Side-chain choices in a minibinder for quercetin 2,3-dioxygenase

How can a small protein grip a site where oily side chains lie among charged groups and exposed backbone? It must cover the nonpolar surface without depriving polar atoms of their partners. That is the problem a 65-residue minibinder, with two helices and a C-terminal tail, faces on quercetin 2,3-dioxygenase from Alphaproteobacteria. All structures and binding changes described here are computed predictions, not observations.

Target sequence: MKDTKDEIYWQGVSYRTILSSAATGGAMSITDSVSPPRSGPPRHIHANEDEVFVVLSGEIDYWLDGETGRVGPGETLFIPRGKEHTFQVPGDQPCRHLVILTPGGFETFFAEMAEGQFAIPTDMEAINESAQRHGLTFTGPPLEVQ

Starting binder sequence: GLTRLEASEEIFRLWMKQKGLSDRYHNHRKELSDEEIAQIKREFDEAAVEVNKLKDEHGIILFFI

Modelled complex:
């Protein structure tokens, strides 16, 4: 039986921290996430963490500092801190991927969003306040396919 | 009408406007009159209405990692 008490949901995305920052003394964290088809974040920067996606199922289309590509199961995407990036889940299937953060800590942003069940655009004040505390800067719209 | 890309760009502009209004209110509220505070709140809510309209018209879904 899988323990689901750590699983949280925000905007249709599930997040489950499977290795916490506390468990690694701040060195890293790992979050297992499932994102709906055709979803993706605004373009953004993490000031404080390097980020790795490891795709377990489905696919991710990404834009990273002007470069585009696609990663699928068993493949990785490395996103250095300070680099502008976004992604979207193409097609009709969800994407399950690990989000590895070094150092750990940013995963608390997901927890705050889920705890508040903050909606875009209604709760943008709370979203932006949390983003500021987590070194998250929004820089542009979500990735679009034209 | 706007293309979907143009709508996404406008949503982001409105989102940044909301951020600016929130920052002004929280960082400078002692210096703001009651009318200025009311105007900030009106503009914030108007931006939210427009973002929702654009999302609905263009089928735009915003999520975070």
């Amino acid at each position: 039986m899988k323990d689901t008490k750590d699983e949280i949901y925000w905007q249709g995305v599930s997040y489950r921290t499977i290795l916490s920052s506390a468990a690694t003394g701040g060195a890293m964290s790992i979050t297992d996430s499932v994102s709906p088809p055709r979803s993706g974040p605004p373009r953004h920067i993490h000031a404080n963490e390097d980020e790795v996606f490891v795709v377990l199922s489905g696919e991710i289309d990404y834009w990273l500092d002007g470069e585009t590509g696609r990663v699928g199961p068993g493949e990785t995407l490395f996103i250095p801190r300070g680099k502008e990036h976004t992604f979207q889940v193409p097609g009709d299937q969800p994407c399950r991927h690990l989000v590895i953060l070094t150092p750990g800590g940013f995963e608390t942003f997901f927890a705050e969003m889920a705890e508040g069940q903050f909606a875009i655009p209604t709760d943008m004040e709370a979203i932006n306040e949390s983003a500021q505390r987590h070194g998250l800067t929004f820089t542009g719209p979500p990735l679009e396919v034209q | 009408g706007l293309t979907r890309l143009e709508a996404s760009e406008e949503i982001f502009r409105l989102w940044m406007k909301q951020k600016g209004l929130s920052d002004r209110y929280h960082n400078h509220r002692k210096e703001l009159s009651d009318e200025e505070i009311a105007q900030i709140k009106r503009e914030f809510d108007e931006a939210a209405v427009e973002v929702n309209k654009l999302k609905d018209e263009h089928g735009i879904i915003l999520f975070f990692i």

Each variant is made from, and compared with, the best binder so far, called the template.

Does Ala48Phe help, hurt or make no difference? It is predicted to hurt. Ala48, on the binder's second helix, rests against target Pro121. With phenylalanine there, the binder cannot be placed reliably, so there are no new contacts to interpret. The ring may be too large for a space that suits a methyl group. Ala48 stays.

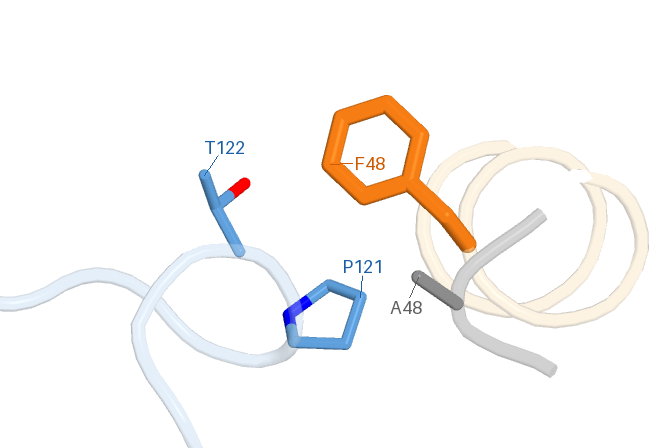
Ala48Phe near target Pro121 and Thr122, with the old side chain in gray, the new one in orange and target residues in blue. These views use one predicted model apiece and draw its polar contacts as dashes; a bond that most other predictions lack is treated as absent in the text.

Does the binder bind better with Trp15Thr? No, predicted binding is about the same. Trp15, on the binder's first helix, touches target Pro42, Met124 and Phe138, while the small threonine reaches only Met124. Giving up so much surface at no clear cost suggests that the bulky indole is an imperfect fit. The template is unchanged.

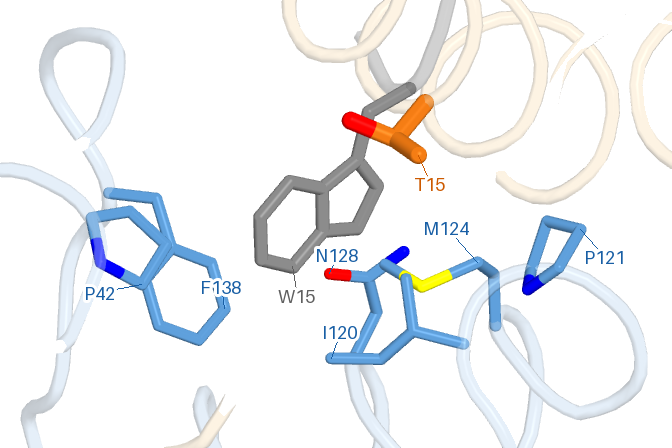
Trp15Thr among target Pro42, Ile120, Pro121, Met124, Asn128 and Phe138.

Could Trp15Leu give the binder a tighter hold? Yes, the modelled hold is tighter. Leucine keeps target Met124 and trades Pro42 and Phe138 for Ile120 and Pro121, a nonpolar patch that its branched tip seems to fit well. Elsewhere, binder Ser8, Glu9 and Ile65 gain contacts with target Pro142, Pro141 and Tyr15, respectively, although binder Arg4 loses its salt bridge to target Glu144. Leu15 enters the template.

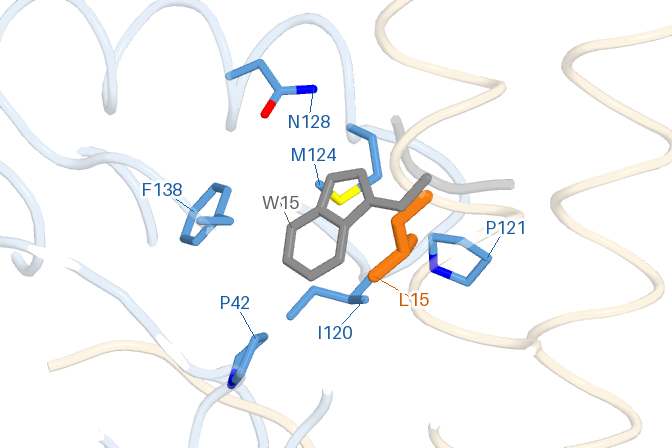
Trp15Leu among target Pro42, Ile120, Pro121, Met124, Asn128 and Phe138.

Does Leu15Met weaken binding? Yes, it is predicted to. Methionine still meets target Ile120 and Met124 but misses Pro121, and the return of the salt bridge between binder Arg4 and target Glu144 does not compensate. Both side chains are hydrophobic, so the difference probably lies in shape and in methionine's greater flexibility. Leu15 is retained.

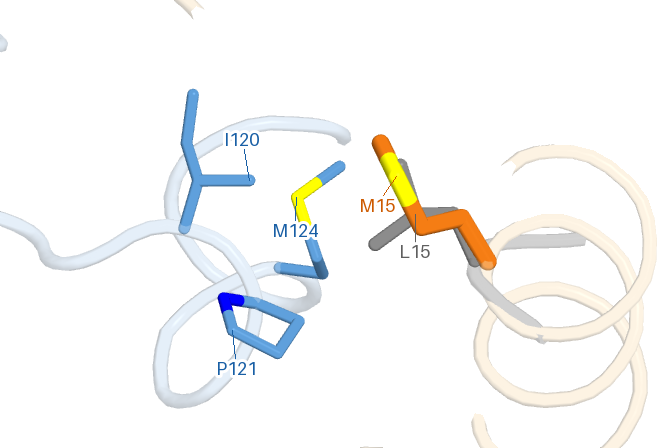
Leu15Met beside target Ile120, Pro121 and Met124.

Would Ile65Gln make the binder better? Probably, yes: computed binding improves. Ile65, the binder's last residue, lies against target Tyr15, Phe53, Phe87, Val99 and Phe110, with its backbone hydrogen-bonded to His44 and His46. Glutamine keeps those bonds and the contacts with Phe87 and Phe110, leaves Phe53 and Val99, and forms a hydrogen bond to Tyr15. A neutral amide may suit a pocket that mixes aromatic walls with polar groups. Nearby, binder Leu62 shifts from target Ile120 to Pro41 and Pro42, and binder Phe64 loses its backbone bond to target Tyr15. Gln65 is carried forward.

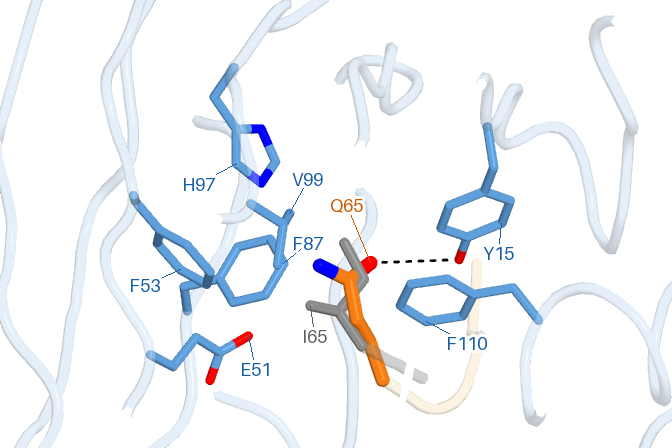
Ile65Gln with target Tyr15, Glu51, Phe53, Phe87, His97, Val99 and Phe110.

How does Ser22Ala/Gln65Asp stack up against the template? It falls behind in predicted binding. On the binder's first helix, Ala22 settles against target Glu125, which serine only grazes. Binder Asp65 keeps the backbone bonds to the target histidines, but loses the hydrogen bond to Tyr15 and brings a negative charge close to target Glu51. Repulsion is a plausible cause, though neither mutation is tested alone. Both are dropped.

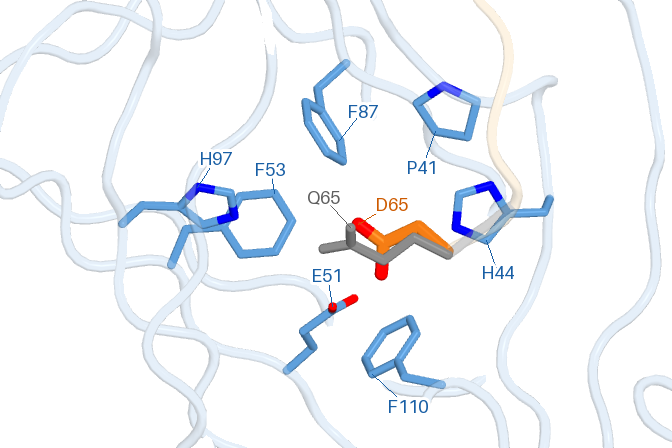
Gln65Asp with target Pro41, His44, Glu51, Phe53, Phe87, His97 and Phe110.

Is Leu62Asn helpful, harmful or neutral? It is predicted to be harmful. Leu62, in the binder's tail, covers target Pro41, Pro42 and Pro142, whereas asparagine touches Gln11 instead. Other contacts rearrange, with binder Phe63 picking up target Pro141 and Pro142 and binder Ile61 leaving target Ser39. Proline rings offer nonpolar surface, which an amide probably covers poorly. The template keeps Leu62.

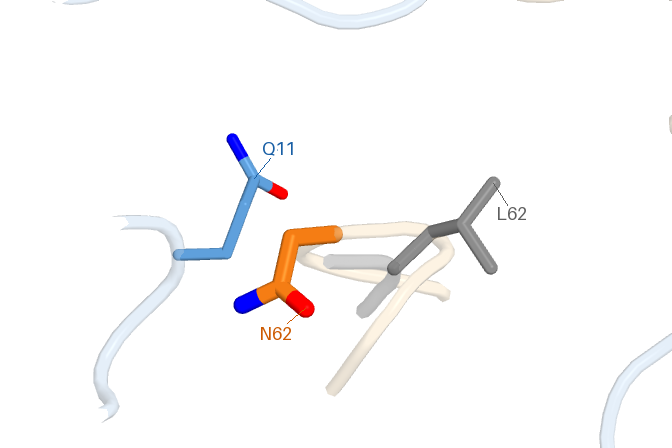
Leu62Asn near target Gln11, with the old binder laid onto the new pose.

Is binding better with Lys55Leu? No, it is computed to be about the same. Lys55, on the binder's second helix, donates a hydrogen bond to the backbone of target Ile120, while leucine finds no lasting partner. Binder Leu62 gains a backbone bond to target Gln11, and binder Leu5 and Leu15 lose touch with target Glu144 and Pro121, respectively. The gain may offset the losses, or the lysine's bond may be worth little. Lys55 remains.

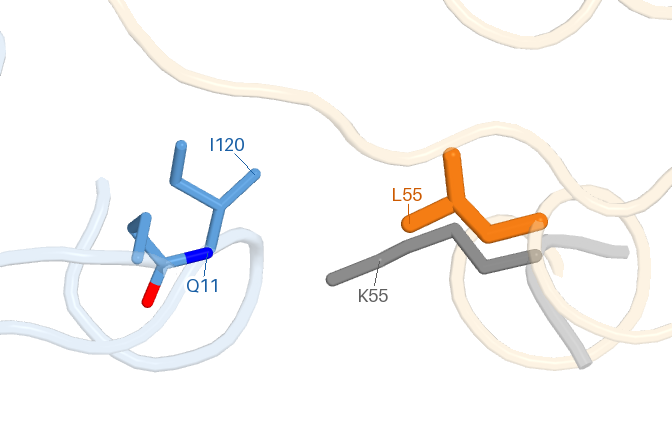
Lys55Leu with target Gln11 and Ile120.

Could Phe63Leu tighten the binder's hold? No, the predicted hold stays similar. At this tail position, leucine keeps target Val13, Ser39, Gly40, Pro41 and Phe87, loses Gln11 and Ser35, and adds a main-chain hydrogen bond with Gly40. Binder Ile61 gains target Arg38, while binder Gln65 loses its bond to target Tyr15. A smaller hydrophobic group can apparently stand in for the ring, but the template keeps Phe63.

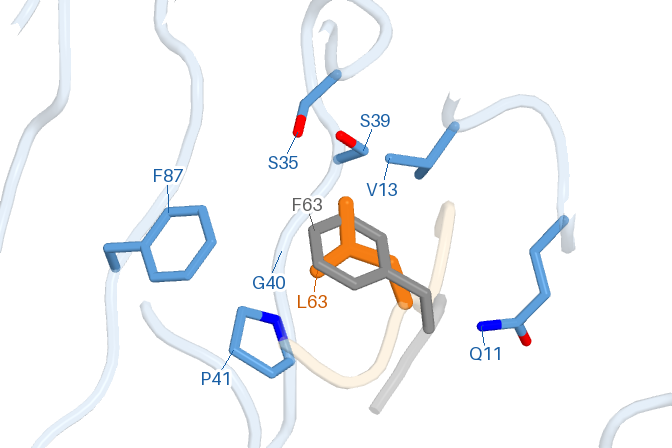
Phe63Leu among target Gln11, Val13, Ser35, Ser39, Gly40, Pro41 and Phe87.

Does Phe64Trp weaken binding? No, modelled binding looks unaffected. Binder Phe64 occupies a hydrophobic pocket formed by target Trp10, Pro42, Phe109, Ile120, Met124, Ile127 and Phe138. Tryptophan gives up Trp10 and adds target Pro41, His44 and Leu136. The pocket seems to accept the larger ring without rewarding it, and Phe64 stays.

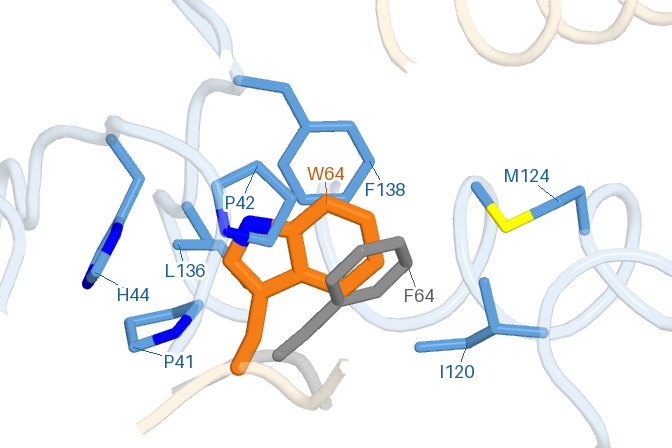
Phe64Trp among target Pro41, Pro42, His44, Ile120, Met124, Leu136 and Phe138.

Would Ser8Lys/Phe12Tyr make the binder better? Probably, yes: predicted binding is stronger. Both positions lie on the binder's first helix. Ser8 touches only target Pro142; lysine keeps that contact and adds a hydrogen bond to the Leu143 backbone and a salt bridge with Glu144. Binder Arg4 also regains its bridge to that glutamate. Tyr12 lies along target Thr139, Gly140 and Pro141 as phenylalanine does, but exchanges packing against Pro42 and Phe138 for hydrogen bonds to the backbone of Phe138 and Gly140. Both mutations supply partners for polar target atoms, and this variant cannot divide the credit. Both join the template.

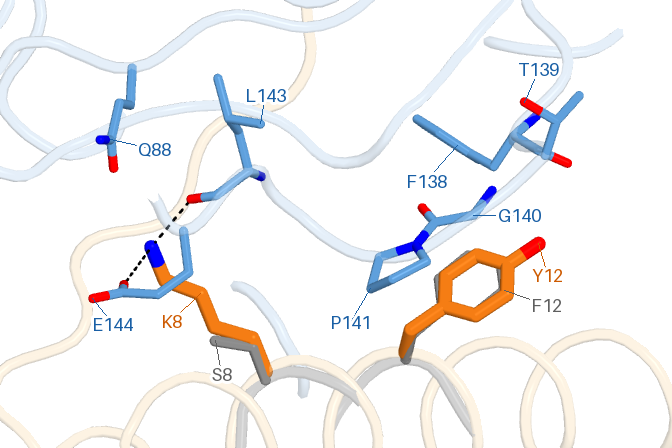
Ser8Lys/Phe12Tyr with target Gln88, Phe138, Thr139, Gly140, Pro141, Leu143 and Glu144.

How does His26Met/Phe63His compare with the template? Its computed binding is weaker. His26, on the binder's first helix, hydrogen-bonds to target Glu125, which methionine merely brushes. In the tail, His63 forms hydrogen bonds with target Ser39 and Gly40 but loses Ser35 and Pro41, and binder Gln65 switches its bond from target Tyr15 to Ser33. The cost could come from the lost bond to Glu125, the more polar ring at position 63, or both. Neither mutation is kept.

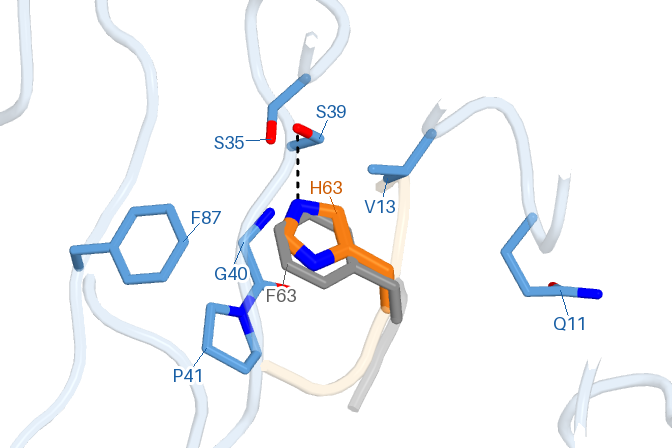
Phe63His among target Gln11, Val13, Ser35, Ser39, Gly40, Pro41 and Phe87.

Does Lys8Trp help, hurt or change nothing? It is predicted to hurt a great deal. Tryptophan lies against target Pro42 and Pro142 but forfeits the bond to Leu143 and the salt bridge with Glu144. Binder Tyr12 and Met16 also lose their interactions with target Phe138, and binder Leu62 leaves target Pro142. Added nonpolar surface appears to be a poor exchange for the lysine's charged tip. Lys8 stays.

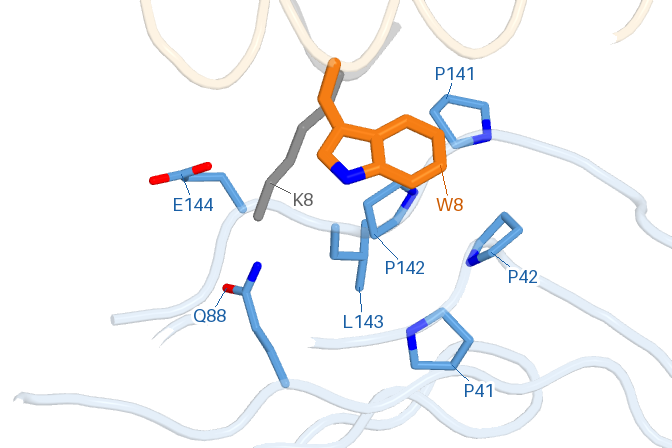
Lys8Trp with target Pro41, Pro42, Gln88, Pro141, Pro142, Leu143 and Glu144.

Does the binder bind better with Tyr12His/Gln65Asn? No, it is expected to bind worse. Binder His12 keeps the packing along target Thr139 to Pro141 and the bond to Gly140, but not the bond to Phe138. Binder Asn65 keeps its backbone bonds and gains target Pro41, yet no longer bonds to target Tyr15. Binder Leu15 also loses target Ile120. Both replacements are shorter and may lack the necessary reach, though their effects cannot be separated. The template stands.

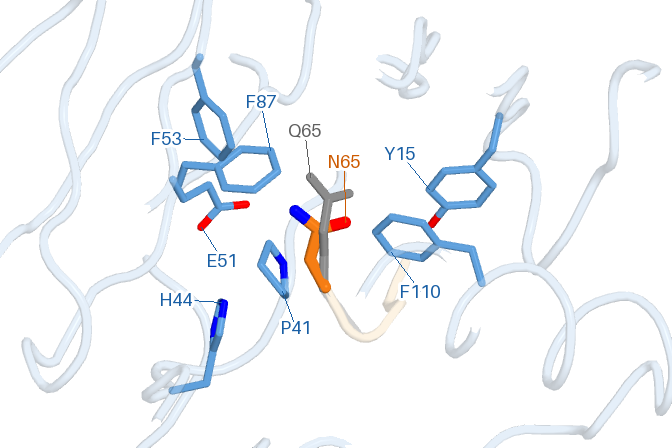
Gln65Asn with target Tyr15, Pro41, His44, Glu51, Phe53, Phe87 and Phe110.

Could Lys8Val give a tighter hold? No, the modelled hold is far looser. Valine still touches target Pro142 but makes neither polar link to Leu143 and Glu144, and binder Tyr12 trades target Thr139 for Pro42. Since small and large nonpolar replacements both fare much worse, the missing polar interactions are a likelier explanation than size. Lys8 is kept.

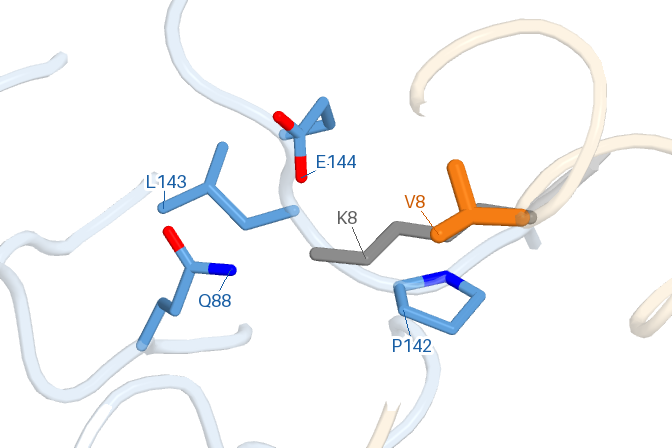
Lys8Val beside target Gln88, Pro142, Leu143 and Glu144.

Does Leu15Ile/Lys19Arg weaken binding? Yes, according to the prediction. Binder Ile15 keeps only target Met124, losing Ile120 and Pro121, while Arg19, a helical turn away, touches target Asn128 just as lysine does. Isoleucine branches closer to the backbone and may not spread across the patch as leucine can, although a cost from arginine cannot be excluded. Neither mutation is adopted.

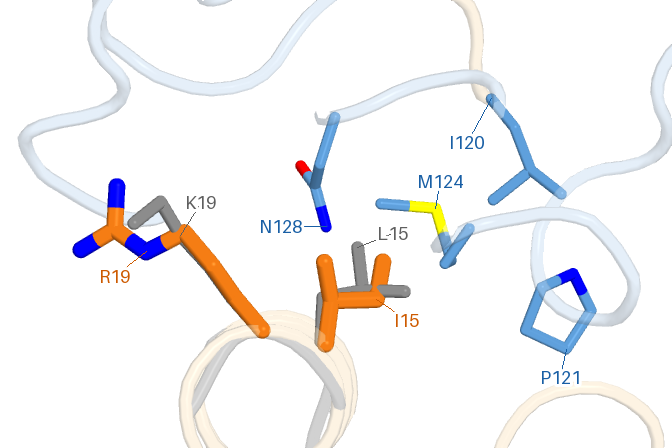
Leu15Ile/Lys19Arg with target Ile120, Pro121, Met124 and Asn128.

The best design overall carries Ser8Lys/Phe12Tyr/Trp15Leu/Ile65Gln. Its predicted binding is far better than that of the starting binder, and its interface is modelled with confidence.

Final binder sequence: GLTRLEAKEEIYRLLMKQKGLSDRYHNHRKELSDEEIAQIKREFDEAAVEVNKLKDEHGIILFFQ

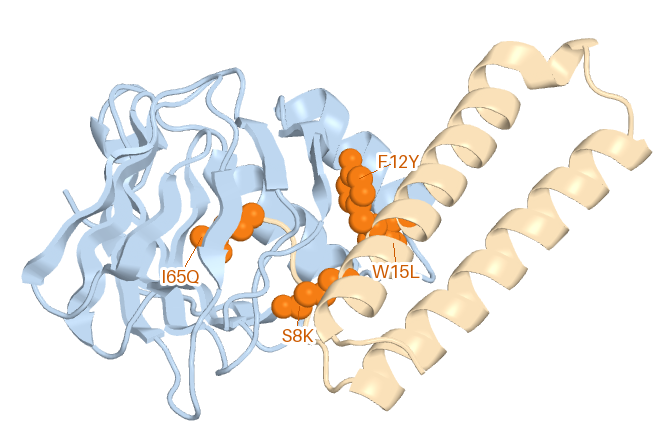
The whole final complex, with the target in pale blue, the binder in pale orange and the side chains that differ from the start as orange spheres.

What, then, does this target want from a binder? Along the first helix, the predictions favor lysine at position 8, which joins binder Arg4 in pairing with target Glu144, and leucine at 15, against target Ile120, Pro121 and Met124. Tyrosine at 12, bonding to the target backbone, and histidine at 26, bonding to target Glu125, belong to the favored design, though neither is tested alone. On the second helix, small alanine is preferred at 48.

In the tail, the predictions favor hydrophobic side chains followed by a neutral polar one: leucine at 62, phenylalanine or leucine at 63, phenylalanine or tryptophan at 64, and glutamine at 65. They argue most strongly against nonpolar replacements for Lys8, and also against a bulky ring at 48 or a small polar residue at 62. With less certainty, because the evidence comes from paired mutations, they discourage shortening Gln65 or putting an acidic side chain there, close to target Glu51.